The target is a MoaD/ThiS family protein from a Nitrososphaeria archaeon.

Target sequence: MQVLIGLLSRQDFLYGVAIIRGGLGGAYPLITVKTRYYAYLREVTGLREEEIALEEGSTVADLVEKLVKRYGEPLRRYILTEDMELRPNIAVAVNGVKVSEEPLRKTLREGDTVVILPPISGGT

Starting nanobody, numbered sequentially along its chain: QVQLVESGGGLVRTGGSLRLSCAASGSLSDGSYFKWYRQAPGLQREWIATILSKDTINYASSVEGRFTGSRENEETVYLYLNNLEPEDTAVYYCEVSSLVLREGYWGQGTQVTVSS

Predicted starting complex, target first:
């Protein structure tokens, strides 16, 4: 029992939960992405980084939606405008490469590392 | 598919009040939020409010203090229009959207006419 529990990683647990809850015919497979936090986002989340489970085919928008749900207005306000657009000076990098066009539409894959960079002018 | 029905528009005198409502039919995703817009003849559509949740509502500066949004439940929102002036005359539109959707779902709009 304890040896079996010790063999399960967070990734194995998430896959196991997804299979059971979604059923074999019901849900898309999950992917795991890593979000790294800097500056104010580290204060908001209390974390340097976090693993997030998403459905296969998810985009940066799906990731941000989960983060806003989890961390609320402090995160939403920092990243998004009052009419729910990505703030102009917020940048998104995936695996160290800045996404130059439509960052919210970028498709994520298993093992991707995502960084949401702070505003250059601090949102003035 | 999601369909929206706006209602509550009409003719009202300067200084009057109206309540607009927007009801969505169909399944909305967890991250869905509602926006209110208005469009006067010959002008571009103007964003006026975003209703993210029961407790979080953002307003354009042009209507802040006079208009109040609220969310009754996951499918229904209101916009209370107070101290109406002739310049508030427009078709008012509701949109439901999310960060994931490239384009939201729109209603047909409801006419608000403010007479002097």
């Amino acid at each position: 029992m304890q040896v079996l529990i010790g063999l399960l990683s967070r990734q194995d647990f998430l896959y196991g939960v997804a299979i059971i809850r979604g059923g074999l015919g019901g849900a898309y497979p999950l992917i795991t992405v890593k979000t790294r936090y800097y500056a104010y986002l580290r204060e908001v989340t209390g974390l340097r980084e976090e693993e997030i489970a998403l459905e296969e085919g998810s985009t940066v928008a799906d990731l941000v939606e989960k983060l806003v749900k989890r961390y609320g207005e402090p995160l939403r306000r920092y990243i998004l405008t009052e009419d729910m657009e990505l703030r102009p000076n917020i940048a998104v990098a995936v695996n160290g490469v800045k996404v130059s066009e439509e960052p919210l539409r970028k498709t994520l894959r298993e093992g991707d590392t995502v960084v949401i960079l702070p505003p250059i002018s601090g949102g003035t | 598919q999601v369909q929206l029905v706006e209602s509550g528009g009409g003719l009202v005198r300067t200084g009057g009040s109206l309540r607009l409502s927007c009801a969505a039919s169909g399944s909305l995703s967890d991250g869905s939020y509602f926006k209110w817009y208005r469009q006067a003849p010959g002008l571009q559509r103007e964003w006026i409010a975003t209703i993210l949740s029961k407790d979080t509502i953002n307003y354009a500066s042009s209507v802040e203090g006079r208009f109040t949004g609220s969310r009754e439940n996951e499918e229904t929102v209101y916009l209370y229009l107070n101290n109406l002036e002739p310049e508030d005359t427009a078709v008012y539109y509701c949109e439901v959207s999310s960060l994931v959707l490239r384009e939201g779902y729109w209603g047909q709009g409801t006419q608000v006419t403010v007479s002097s």

All structures and binding effects here come from computation, not measurement.

Round 1. The binder's D30 forms a salt bridge with target K69, and its CDR1 neighbour Y33 rests on target M84. How would D30Y/Y33R change the interaction?

Prediction: It would weaken it greatly. No reliable binding geometry emerges. Losing the charge pair or putting a charge beside methionine could be responsible.

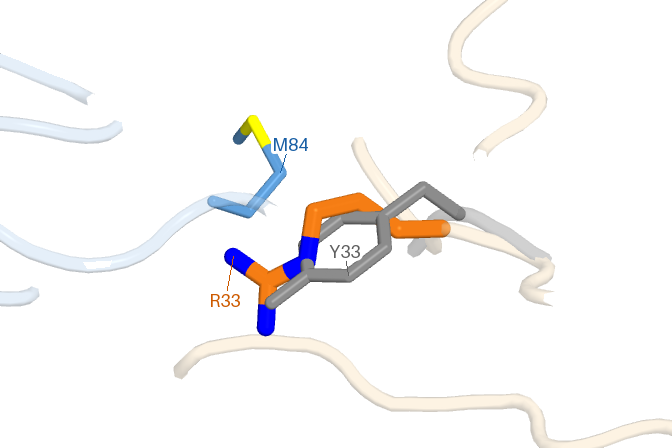
Y33R overlaid on the earlier pose near target M84, with the old side chain gray, the new orange and target residues blue. These views use one predicted model apiece and draw its polar contacts as dashes; the discussion ignores those that don't recur across predictions.

Round 2. G31 in CDR1 grazes target E65, while N58 in CDR2 lies against target E82 and hydrogen-bonds to its backbone. What verdict describes the binding consequence of G31F/N58S?

Prediction: Decline. S58 keeps both contacts, F31 reaches target E65, V68 and M84, and binder L99 gains a backbone hydrogen bond to E65. These contacts do not explain the decline.

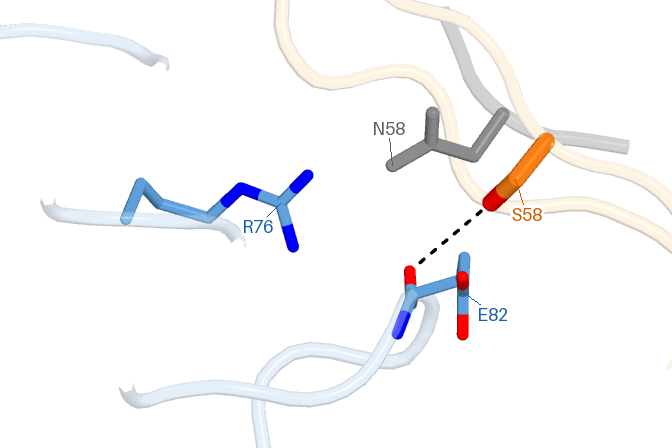
N58S with target R76 and E82.

Round 3. L52 in CDR2 touches target R76 and M84. L99 in CDR3 nestles among target V64, E65, L80 and M84, its backbone hydrogen-bonded to R105. How would the affinity of an L52P/L99E version compare?

Prediction: Much lower, with no dependable pose. Proline may distort CDR2, and glutamate probably suits a largely hydrophobic patch poorly.

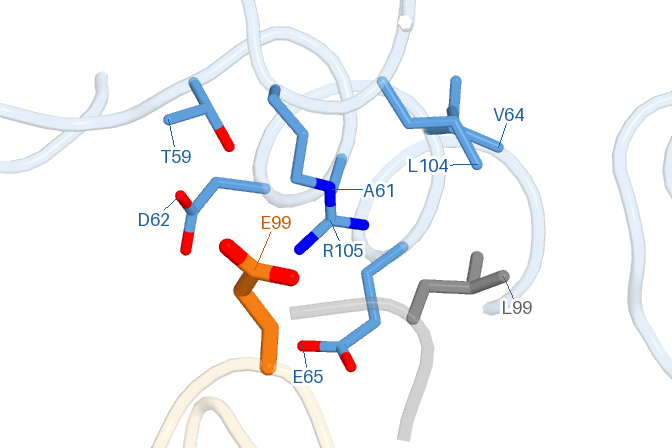
L99E overlaid on the earlier pose, with target T59, A61, D62, V64, E65, L104 and R105.

Round 4. T56 in CDR2 meets target E73. V100 in CDR3 sits against target A61 and D62, its backbone hydrogen-bonded to R105. How would T56N/V100N change the interaction?

Prediction: It would weaken it sharply. The binder's placement becomes uncertain. Polar amides may be poor replacements for these compact, branched side chains.

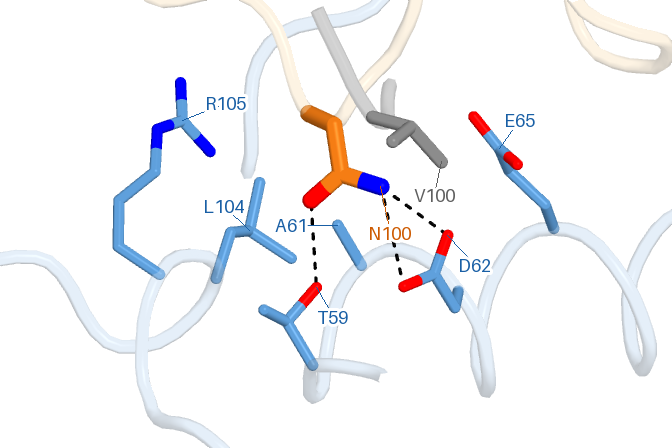
V100N with target T59, A61, D62, E65, L104 and R105.

Round 5. Binder Y33 and L52 both contact target M84, and L52 also meets target R76. In brief, what does Y33L/L52I do to binding?

Prediction: Steep decline. No convincing complex forms, perhaps because leucine cannot replace the aromatic ring's broad contact with methionine.

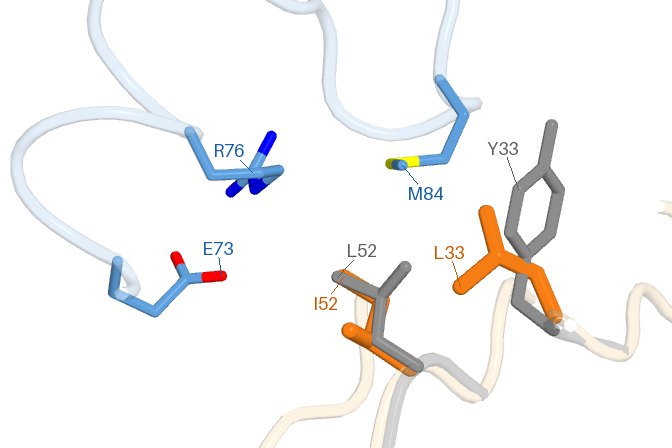
Y33L/L52I overlaid on the earlier pose, with target E73, R76 and M84.

Round 6. Imagine only L52I/L101M, where binder L52 leans on target R76 and M84, and L101 in CDR3 skims target R105. How would affinity compare?

Prediction: Higher, and this becomes the working design. Both positions keep their contacts, and binder R102 now rests against target R105. Either substitution might refine the fit. Since isoleucine is tolerated here, Y33L looks the likelier problem in round 5.

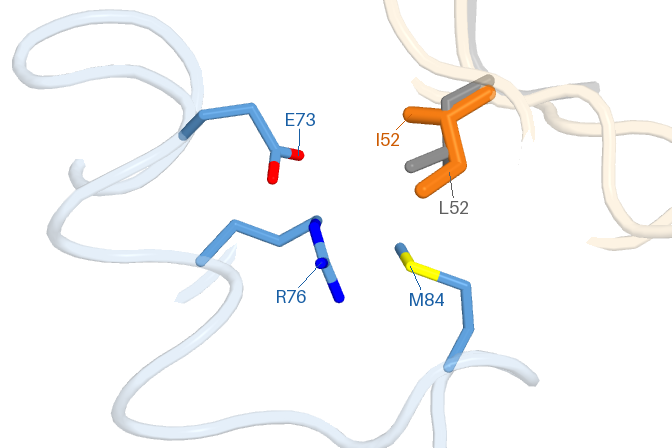
L52I with target E73, R76 and M84.

Round 7. Binder N58 hydrogen-bonds to the backbone of target E82. R102 in CDR3 forms a salt bridge with target E102 and touches R105. How would N58F/R102H change the interaction?

Prediction: It would weaken it considerably. F58 lies against target R76 and E82 without the hydrogen bond, binder I52 loses R76, and H102 only brushes target R105. The lost polar links probably outweigh the ring's packing.

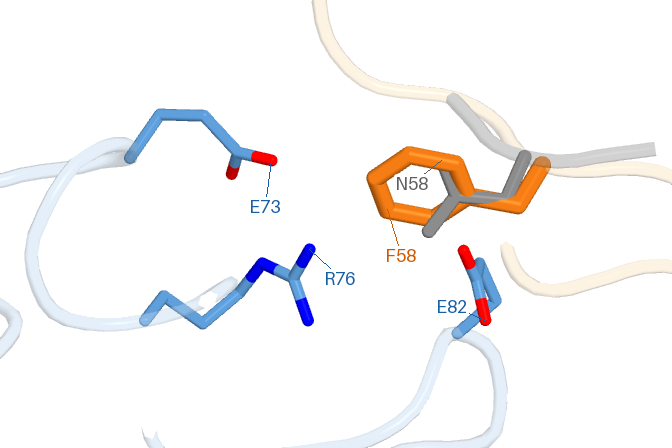
N58F with target E73, R76 and E82.

Round 8. Binder D30 and R102 pair with the opposite charges of target K69 and E102, respectively. What, briefly, is the binding consequence of D30S/R102P?

Prediction: Large decline. No trustworthy pose is found. Neither replacement can form a salt bridge, and proline may also strain CDR3.

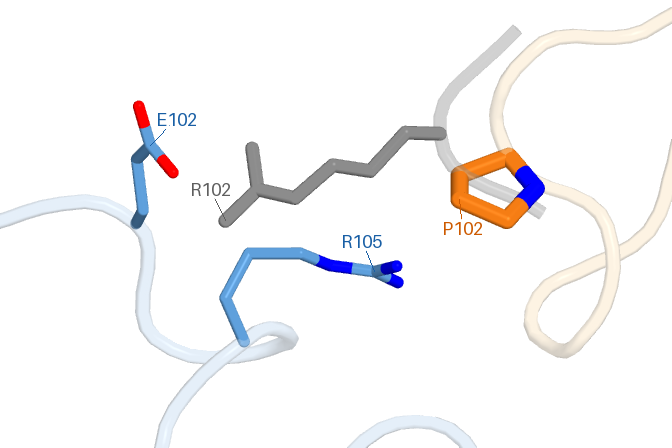
R102P overlaid on the earlier pose, with target E102 and R105.

Round 9. Binder N58 engages target E82, while binder M101 hardly reaches target R105. How would an N58R/M101E version compare in affinity with the working design?

Prediction: Far lower. R58 touches E82 without hydrogen-bonding, and E101 has no stable partner. Binder T56 gains a hydrogen bond to target E73, but binder K35 and T50 lose theirs to the target backbone at D83 and E82. Arginine may unsettle the grip on this loop.

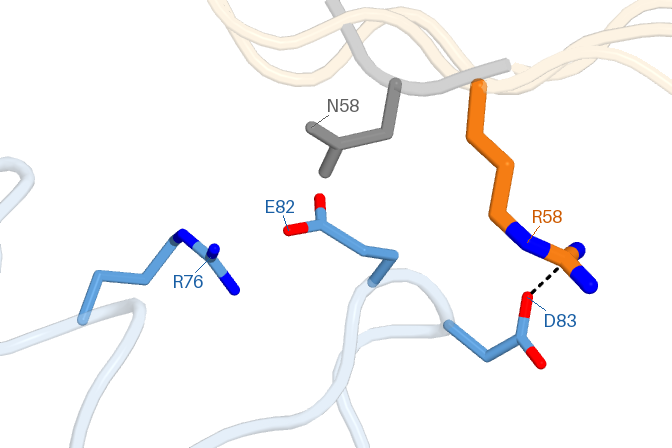
N58R with target R76, E82 and D83.

Round 10. K35 in CDR1 touches target D83 and hydrogen-bonds to its backbone, while binder L99 occupies the patch around target V64. How would K35A/L99F change the interaction?

Prediction: It would weaken it severely, leaving the pose unresolved. Alanine cannot supply lysine's hydrogen bond, and phenylalanine may fit poorly in leucine's place.

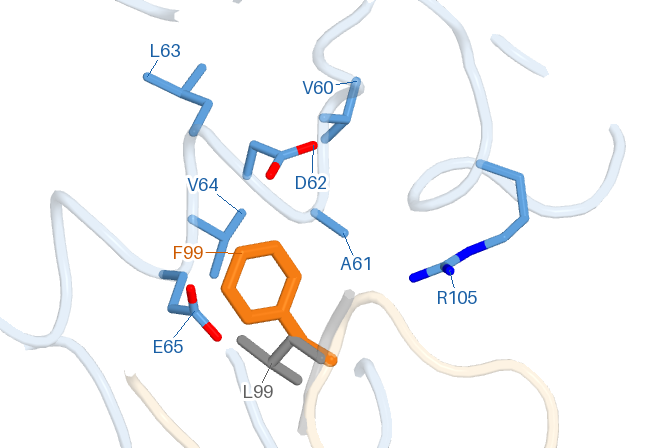
L99F overlaid on the earlier pose, with target V60 through E65 and R105.

Round 11. Binder V100 covers target A61 and D62, and binder R102 pairs with target E102. How would you sum up the effect of V100S/R102P on binding?

Prediction: Major decline. The binder shifts, with S100 and the L99 backbone gaining hydrogen bonds to target E65, while P102 scarcely meets target R105. The new bonds apparently cannot repay the lost packing and salt bridge.

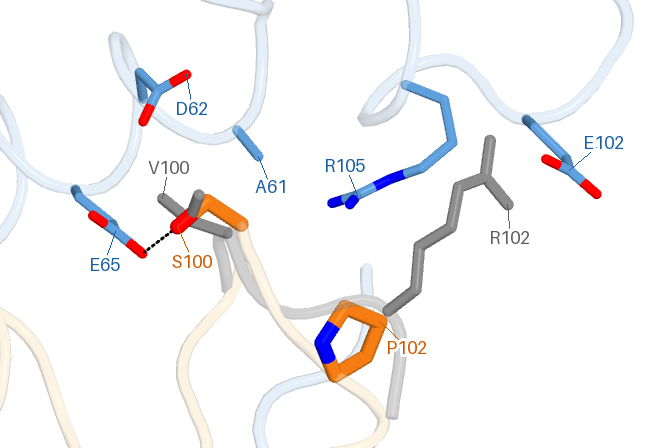
V100S/R102P with target A61, D62, E65, E102 and R105.

Round 12. Binder K35 holds target D83, and binder L99 sits among target V64, E65, L80 and M84. With only K35M/L99R changed, how would affinity compare?

Prediction: Much lower. No credible arrangement emerges. Methionine lacks lysine's hydrogen-bond donor, and arginine probably brings unwelcome charge to a mostly nonpolar site.

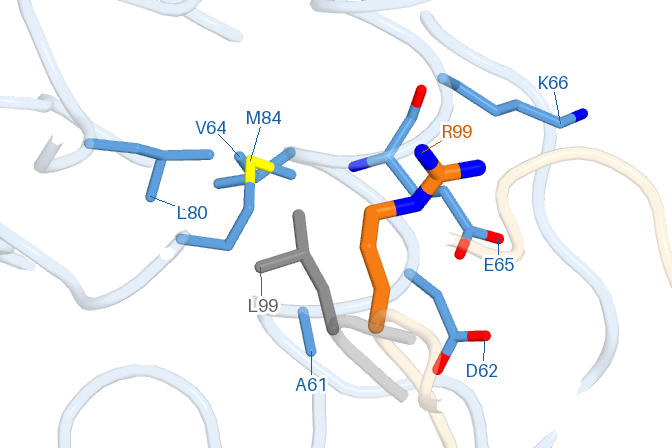
L99R overlaid on the earlier pose, with target A61, D62, V64, E65, K66, L80 and M84.

Round 13. In CDR3, S98 lightly touches target E65, and R102 contacts target E102 and R105. How would S98G/R102F change the interaction?

Prediction: It would weaken it greatly. The binder cannot be placed reliably. Phenylalanine removes the charge that paired with E102, and glycine may loosen the loop.

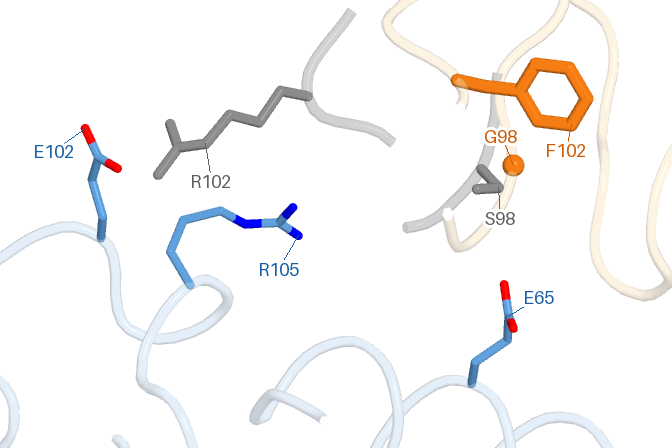
S98G/R102F overlaid on the earlier pose, with target E65, E102 and R105.

Round 14. Binder D30 pairs with target K69, and binder N58 bonds to the target's E82 backbone. In a word or two, what does D30S/N58K do to binding?

Prediction: Sharp decline. S30 touches K69 without a salt bridge. K58 forms one with target D83, and contacts appear with target E65 and E73, but binder K35 and T50 again lose their bonds to the target backbone. As in round 9, a long cation may disturb that network.

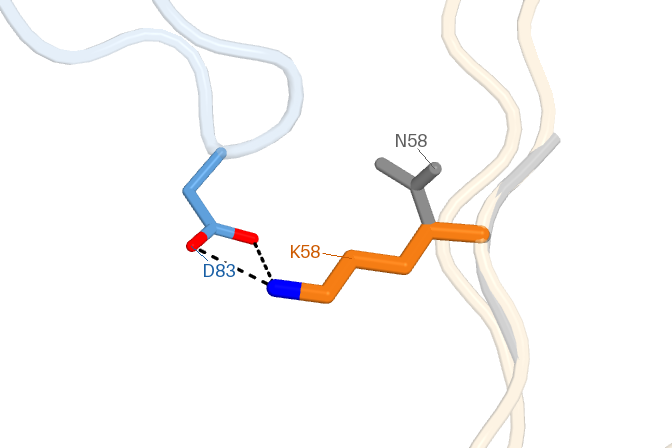
N58K with target D83, the old binder overlaid on the new pose.

Round 15. Picture the working design with only D30T/I52V, altering its salt bridge to target K69 and its packing against target R76 and M84. How would affinity compare?

Prediction: Far lower. T30 only grazes K69, and V52 keeps M84 but not R76. The missing charge pair is a plausible cause, though valine may contribute.

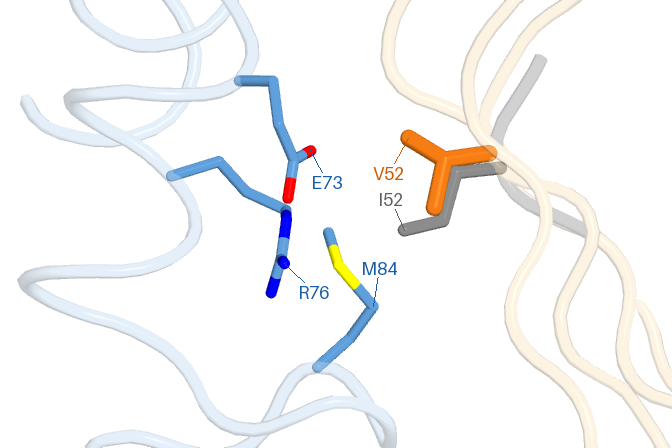
I52V with target E73, R76 and M84.

Round 16. Binder I52 contacts target R76 and M84, while binder N58 hydrogen-bonds to the target's E82 backbone. How would I52M/N58H change the interaction?

Prediction: It would strengthen it, and both substitutions join the working design. M52 retains only M84. H58 gives up the backbone bond but lies against target R76 and E82 and hydrogen-bonds to E73 and R76. A ring that both packs and bonds may explain the gain, although neither substitution is tested alone.

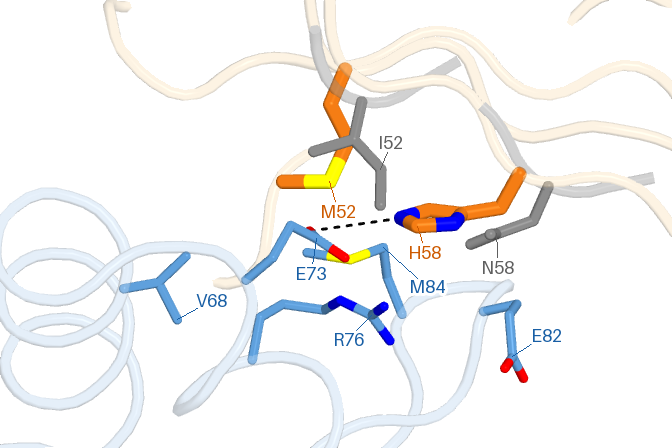
I52M/N58H with target V68, E73, R76, E82 and M84.

Round 17. Binder H58 hydrogen-bonds to target E73 and R76, and binder V100 rests on target A61 and D62. What, in short, is the binding consequence of H58N/V100S?

Prediction: Large decline. N58 regains the bond to the target's E82 backbone but loses E73 and R76. S100 makes backbone hydrogen bonds to target E65 and R105 without valine's packing. Either loss could matter.

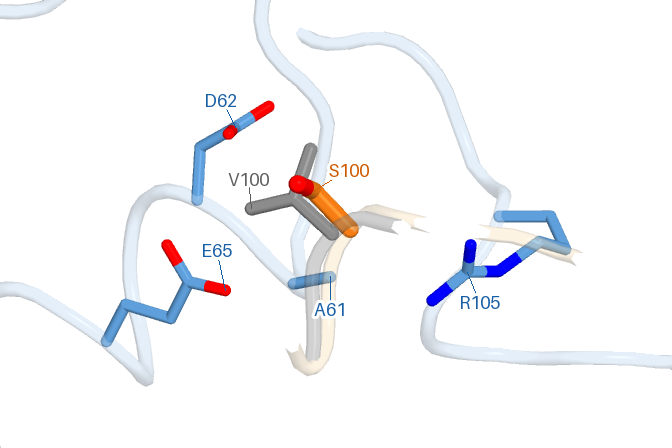
V100S with target A61, D62, E65 and R105.

The best design by predicted binding comes from round 16 and differs from the start by L52M/N58H/L101M. Its interface is modelled with moderate confidence.

Final sequence: QVQLVESGGGLVRTGGSLRLSCAASGSLSDGSYFKWYRQAPGLQREWIATIMSKDTIHYASSVEGRFTGSRENEETVYLYLNNLEPEDTAVYYCEVSSLVMREGYWGQGTQVTVSS

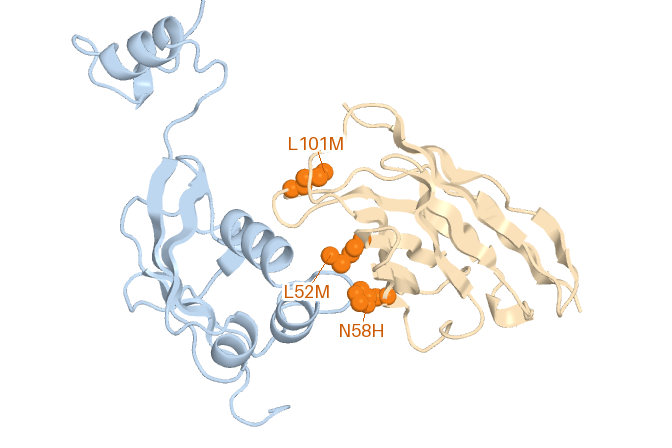
The final complex, with the target pale blue, the binder pale orange and side chains that differ from the start as orange spheres.

Because substitutions come in pairs, the preferences of single positions are inferences. The predictions favor a binder with hydrophobic packing: L99 among target V64, L80 and M84, V100 against target A61 and D62, and aromatic Y33 plus methionine or isoleucine at 52 on target M84. They also favor two salt bridges, from binder D30 to target K69 and from binder R102 to target E102.

At the target's E82 and D83 loop, the favored designs keep hydrogen bonds from binder K35 and T50 and packing from framework W47, and the best adds H58 to reach target E73 and R76. The predictions argue against removing either salt bridge or K35, and against charge or extra bulk at binder position 99, small polar side chains at 100, and lysine or arginine at 58.